# Substitutions in a nanobody against a CBS domain-containing protein, round by round

The target is a CBS domain-containing protein from Candidatus Glassbacteria, and the sequence here may be only one domain of it. CBS domains are small folds that usually work in pairs and often bind adenosine-type ligands. The binder is a nanobody, a single antibody domain that mostly grips its target through loops called CDRs. Structures and rankings alike are computed, not measured, and the predicted effects on binding could be wrong.

Target: MEKVSDMLKVKGSQVLTIYEDKTIADAVAVLVEHNIGSLIVMDHQHKIAGIITERDVLRLTHRHSRDFLGLKVKDGMTRKDDLIVGVLEDTLDYIMQVMTQNKIRHVPIIQGERLLGLLSIGDVVKAQLHAATTENHYLRDYLGDKYPA

Starting binder: QVQLVESGGGLVQAGGSLKVSCAASGRTISTYTVAWFRQAPGKEREFVSGIRRDGYTYYADSVKGRFTISRDNTKNTVSLQMDSLKPEDTAVYYCAASPGGRWFSIKPEYFDYWGQGTQVTVSS

Residues are numbered sequentially along each chain shown, not by an antibody scheme.

The site on the target is a mix of greasy and acidic. Ile48, Val85, Ile110 and Leu115 offer hydrophobic surface, while Asp81, Asp82, Asp90 and Glu113 bring negative charge. Tyr94 adds an aromatic ring, and the loops around Val85 and Gly112 expose backbone that can hydrogen-bond.

The starting binder meets this with two loops. In CDR2, Arg52, Arg53, Asp54 and Tyr56 face the target's 85–90 and 110–113 stretches. In CDR3, Trp103 sits among the hydrophobic residues, with Arg102, Lys107 and Tyr110 near the target's Asp82. Each round below is built on the incumbent, the best-ranked design so far.

1. The substitution is arginine 52 to lysine, in CDR2. Arg52 lies against the target's Ile110, and its side chain hydrogen-bonds to the backbone of Gly112. The variant ranks far worse, so the incumbent stays. The model can't place the new complex with confidence, so there are no lysine contacts to read. Lysine keeps the positive charge but has a smaller, single-nitrogen head group, which may be a poorer substitute for arginine here.

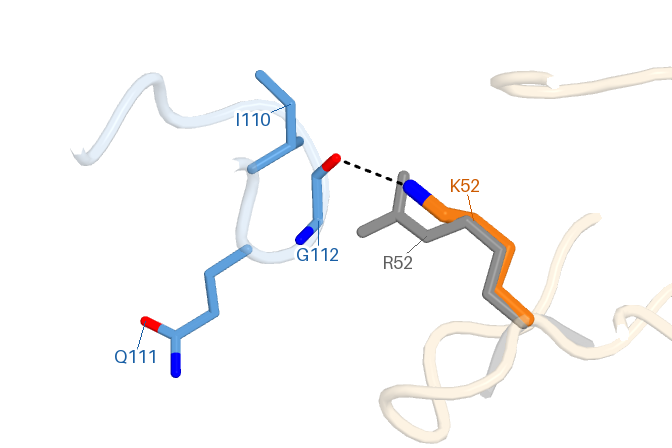
Close-up of arginine 52 to lysine with the target's Ile110, Gln111 and Gly112; the old side chain is gray, the new one orange and the target residues blue. Each close-up shows one of several predicted models, with close polar atoms joined by dashes; the discussion ignores those that don't recur across predictions.

2. Two neighbors change together: arginine 52 to isoleucine and arginine 53 to isoleucine. Arg52 has the contacts just described, while Arg53 hydrogen-bonds to the backbone of the target's Val85 and forms a salt bridge with its Asp90. This pair ranks far worse and is dropped. Again no reliable pose comes back. Isoleucine can offer neither charge nor side-chain hydrogen bonds, a likely handicap beside Asp90, though the round can't say which arginine matters more.

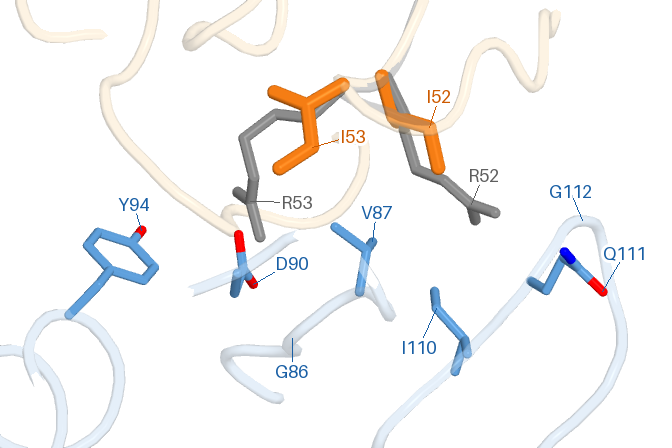
Close-up of arginine 53 to isoleucine and arginine 52 to isoleucine, laid onto the earlier design's pose, with the target's Gly86, Val87, Asp90, Tyr94, Ile110, Gln111 and Gly112.

3. In CDR3, arginine 102 to alanine is combined with aspartate 112 to alanine. Arg102 hydrogen-bonds to the backbone of the target's Asp82 and lies along Asp82, Leu83 and Ile84. The binder's Asp112 has no lasting contact with the target. The double variant comes out far worse, and the incumbent is kept. Its pose is too uncertain to interpret. Losing arginine's length and charge next to an acidic stretch is a plausible cause, but the two changes aren't separated here.

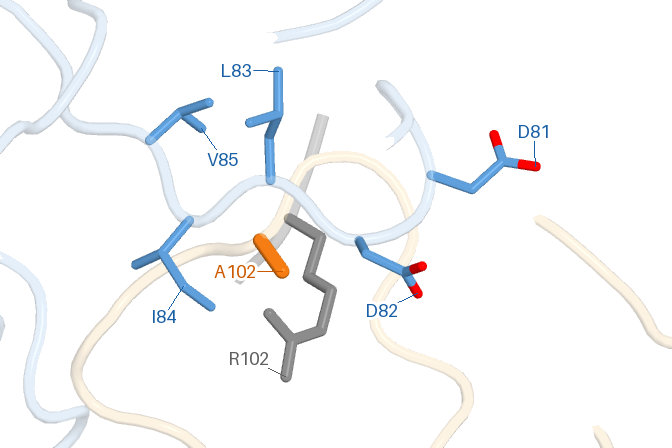
Close-up of arginine 102 to alanine with the target's Asp81, Asp82, Leu83, Ile84 and Val85.

4. Here the same position changes alone, arginine 102 to phenylalanine, putting a flat aromatic ring where the hydrogen-bonding, charged side chain was. It ranks worse, and the incumbent stands. Phe102 still covers the target's Asp82, Leu83 and Ile84, but the hydrogen bond to the Asp82 backbone is gone. Since the surface contact survives, the missing polar interaction is the likelier reason.

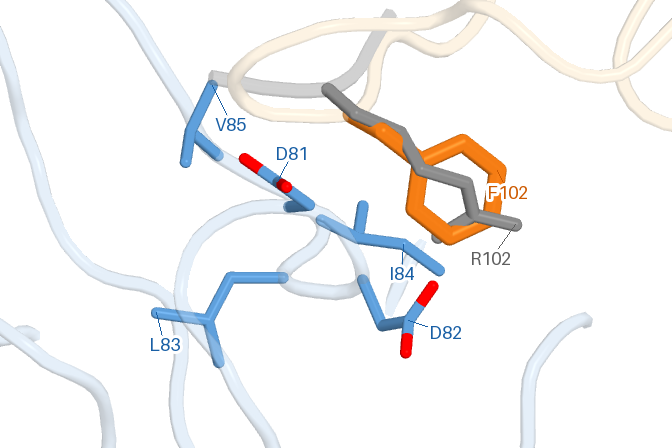
Close-up of arginine 102 to phenylalanine with the target's Asp81, Asp82, Leu83, Ile84 and Val85.

5. Back in CDR2, arginine 53 to histidine comes with tyrosine 56 to glycine. Arg53 holds the Val85 backbone and Asp90 of the target. Tyr56 rests on the target's Gly112 and Glu113 and hydrogen-bonds to Glu113. The result is far worse, and neither change is carried forward. No trustworthy pose is available. Glycine removes the whole side chain at 56 and histidine is a shorter, weaker base than arginine, so either could be to blame.

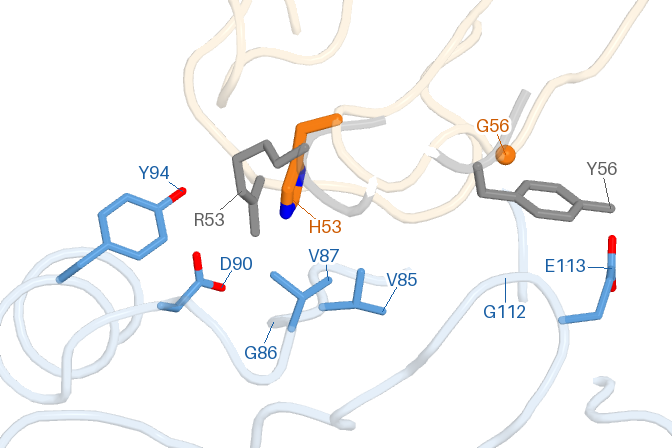
Close-up of arginine 53 to histidine and tyrosine 56 to glycine with the target's Val85, Gly86, Val87, Asp90, Tyr94, Gly112 and Glu113.

6. Tyrosine 56 to arginine is tried by itself. Tyr56 still has its contacts with the target's Gly112 and Glu113, and on paper a positive charge beside a glutamate sounds attractive. Even so, the variant ranks far worse and is set aside. The predicted pose is not dependable, so the contacts can't explain the drop. One cautious reading is that the aromatic ring matters more here than an added charge.

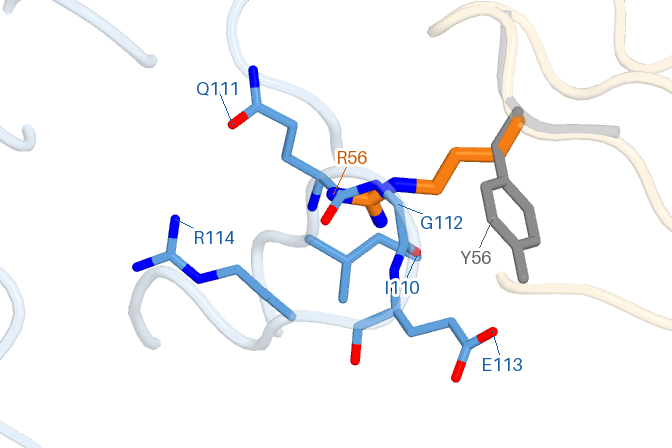
Close-up of tyrosine 56 to arginine, laid onto the earlier design's pose, with the target's Ile110, Gln111, Gly112, Glu113 and Arg114.

7. This round pairs arginine 53 to isoleucine with aspartate 54 to tyrosine. Arg53 carries the salt bridge to the target's Asp90. The binder's Asp54 sits against Val87 and hydrogen-bonds to the backbone of Gly112. Together the substitutions rank far worse, leaving the incumbent in place. The model does not settle on a clear pose. The pair swaps a charged side chain for a greasy one and a small acid for a bulky ring, and the damage can't be assigned to either.

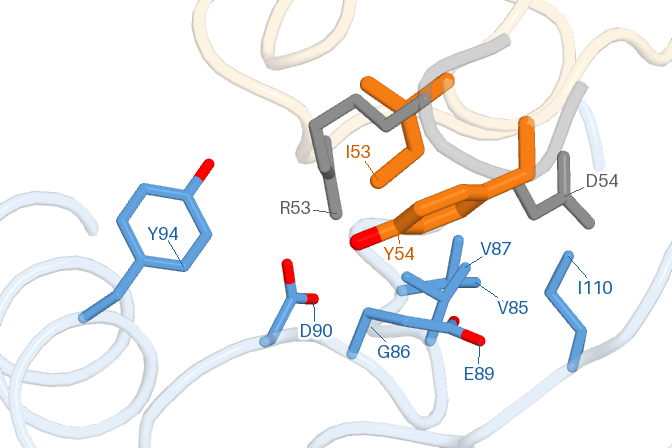
Close-up of aspartate 54 to tyrosine and arginine 53 to isoleucine with the target's Val85, Gly86, Val87, Glu89, Asp90, Tyr94 and Ile110.

8. Tyrosine 56 to valine keeps a hydrophobic side chain at 56 but makes it small and non-aromatic. It ranks worse, so Tyr56 remains. Val56 reaches only the target's Gly112, losing Glu113 altogether. Nearby, Arg52 no longer lies against Ile110, although Arg53 gains a hydrogen bond to Tyr94. Valine is probably just too small to cover this patch.

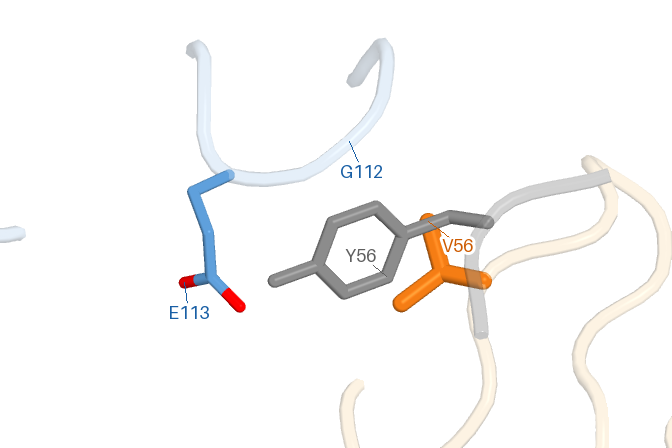
Close-up of tyrosine 56 to valine with the target's Gly112 and Glu113.

9. Arginine 52 to lysine returns, now with glycine 100 to tyrosine in CDR3. Gly100 makes only marginal contact with the target's Val85 and Tyr94. The combination ranks worse and is not kept. This time the pose is readable: Lys52 keeps the hydrogen bond to the Gly112 backbone but loses Ile110. Tyr100 finds new partners in the target's Val98 and Gln101, Arg53 reaches Tyr94, and Phe104 reaches Glu113, while Arg102 loses its packing on Asp82. The added contacts evidently don't make up for the losses, but which substitution costs more is unclear.

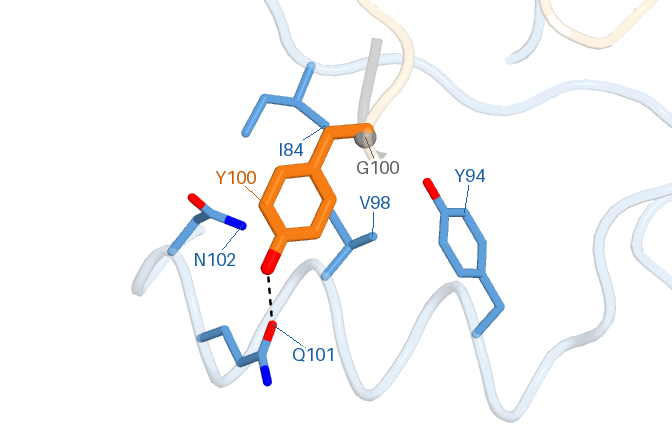
Close-up of glycine 100 to tyrosine with the target's Ile84, Tyr94, Val98, Gln101 and Asn102.

10. Tyrosine 56 to tryptophan is joined by phenylalanine 104 to leucine. Tyr56 has its usual place on the target's Gly112 and Glu113, and Phe104 only grazes Glu113. This pair ranks better and becomes the new incumbent. Trp56 still covers Gly112 and Glu113, though without the hydrogen bond to Glu113, and Leu104 now lies against Asp81. A larger aromatic surface at 56 may help, but the two changes arrive together and the credit can't be divided.

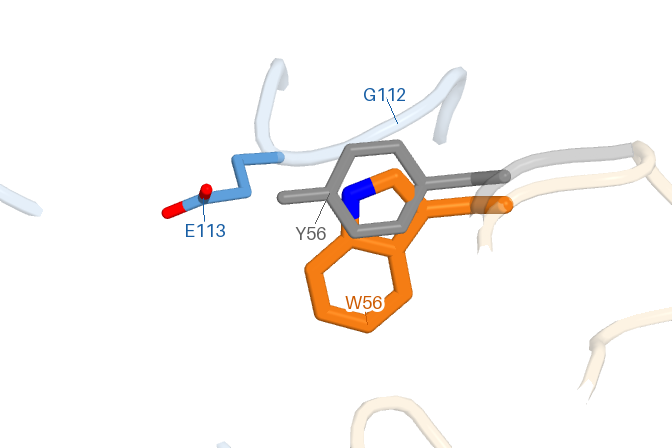
Close-up of tyrosine 56 to tryptophan with the target's Gly112 and Glu113.

11. On that incumbent, proline 99 becomes tyrosine. Pro99, in CDR3, touches the target through a hydrogen bond from its own backbone to Tyr94. The variant ranks better and takes over as incumbent. Tyr99 keeps that backbone bond and adds its side chain against Tyr94. Elsewhere, Trp103 gains contact with Asp81, and Leu104 forms a backbone-to-backbone hydrogen bond with the same residue. The new aromatic contact with Tyr94 is a reasonable explanation.

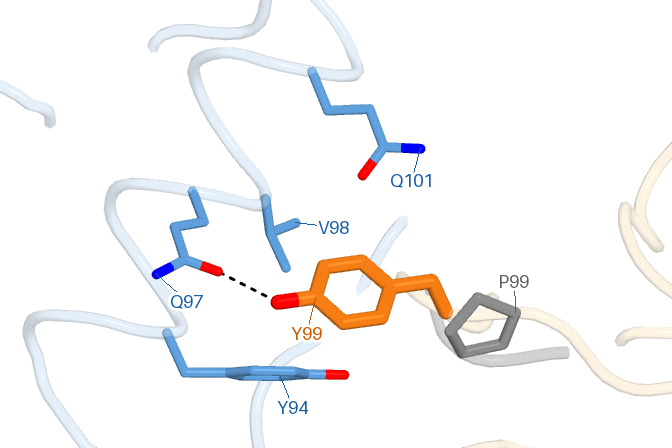
Close-up of proline 99 to tyrosine with the target's Tyr94, Gln97, Val98 and Gln101.

12. Arginine 102 to alanine is now tested without any partner. Arg102 still bonds to the Asp82 backbone and covers Asp82, Leu83 and Ile84 of the target. The variant ranks worse, and Arg102 stays. Ala102 touches only Asp82, and the hydrogen bond is lost. Alanine is too short and too plain to replace either role.

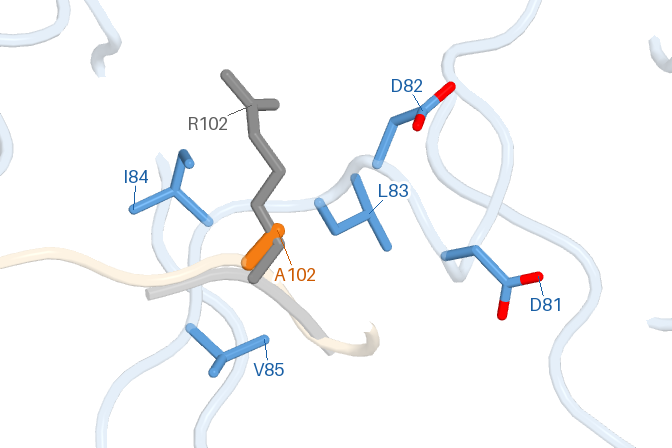
Close-up of arginine 102 to alanine with the target's Asp81, Asp82, Leu83, Ile84 and Val85.

13. Arginine 102 to phenylalanine is paired with tryptophan 103 to leucine. Trp103 sits among the target's Ile48, Lys80, Asp81, Val85, Ile110 and Leu115, and its backbone bonds with that of Leu83. The double variant ranks far worse and is rejected. No confident placement emerges. Leucine offers much less surface than tryptophan, a likely problem in so broad a contact, but Trp103 is not tested alone.

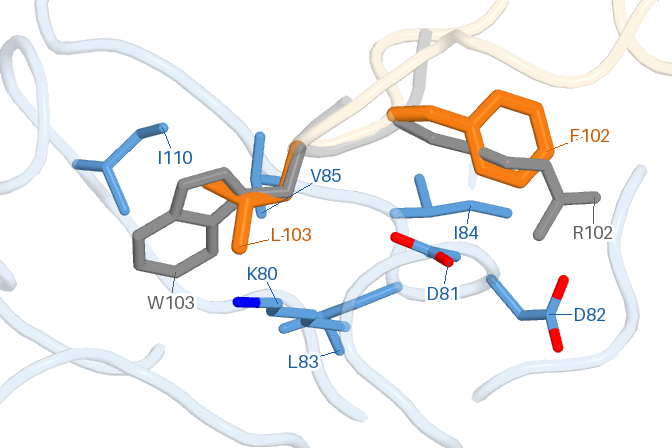
Close-up of tryptophan 103 to leucine and arginine 102 to phenylalanine with the target's Lys80, Asp81, Asp82, Leu83, Ile84, Val85 and Ile110.

14. Arginine 102 to leucine asks whether a greasy, medium-sized side chain can do the job. It ranks far worse, so the incumbent holds. Leu102 still covers the target's Asp82, Leu83 and Ile84, but its hydrogen bond is gone, and both Trp103 and Leu104 lose their contacts with Asp81. As with phenylalanine, hydrophobic cover without the polar interaction seems insufficient.

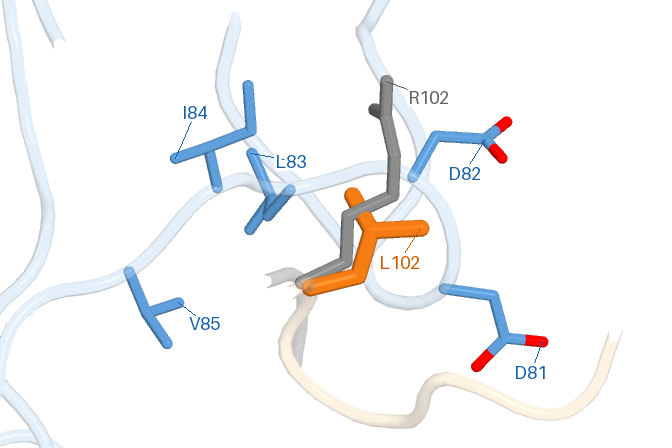
Close-up of arginine 102 to leucine with the target's Asp81, Asp82, Leu83, Ile84 and Val85.

15. Arginine 102 to lysine comes with leucine 104 to phenylalanine, which restores the starting residue at 104. Leu104 holds Asp81 through both side chain and backbone. The pair ranks far worse and is not adopted. Lys102 keeps the hydrogen bond to the Asp82 backbone but no longer reaches Ile84. Phe104 turns to Glu113, dropping Asp81, and Tyr99 loses its backbone bond to Tyr94. Trp103 gains Leu83 but gives up Asp81. Losses are spread across CDR3, so neither change can be singled out.

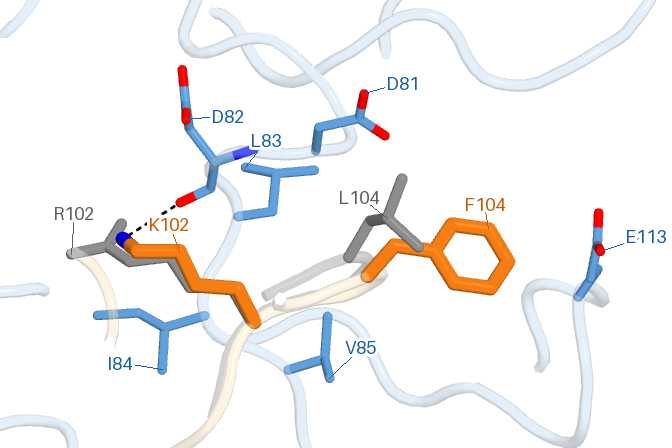
Close-up of arginine 102 to lysine and leucine 104 to phenylalanine with the target's Asp81, Asp82, Leu83, Ile84, Val85 and Glu113.

The best design is therefore the incumbent from round 11, with Trp56, Tyr99 and Leu104. It ranks far better than the start, and its predicted interface is held with moderate confidence.

Final binder: QVQLVESGGGLVQAGGSLKVSCAASGRTISTYTVAWFRQAPGKEREFVSGIRRDGWTYYADSVKGRFTISRDNTKNTVSLQMDSLKPEDTAVYYCAASYGGRWLSIKPEYFDYWGQGTQVTVSS

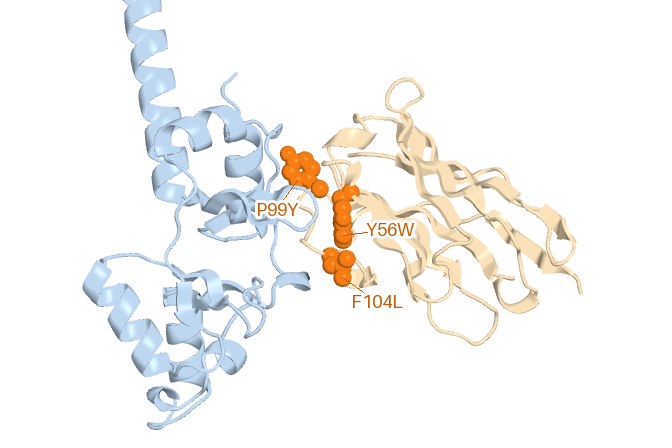
The whole final complex, with the target in pale blue, the binder in pale orange and the side chains that differ from the start as orange spheres.

What does this target want from a binder? The predictions favor arginine at 102, where alanine, phenylalanine and leucine each rank worse alone; lysine fails too, but only alongside another change. The best-supported reading is a long, positively charged side chain that both bonds to the Asp82 backbone and covers its neighbors. Arginine is also favored at 52, where lysine falls short alone and in company.

Position 56 favors a large aromatic: arginine and valine rank worse alone, glycine does so in a pair, and tryptophan appears in a winning pair. Tyrosine at 99 has the cleanest support of any gain, since it wins alone by adding a ring against Tyr94.

Other lessons are softer. Keeping Arg53 near Asp90, Asp54 near Val87 and Gly112, and Trp103 in the hydrophobic patch looks prudent, but each was changed only in combination. Leu104 likewise shares its credit with Trp56. What the predictions warn against is trading the arginines for greasy side chains, or shrinking the aromatic at 56.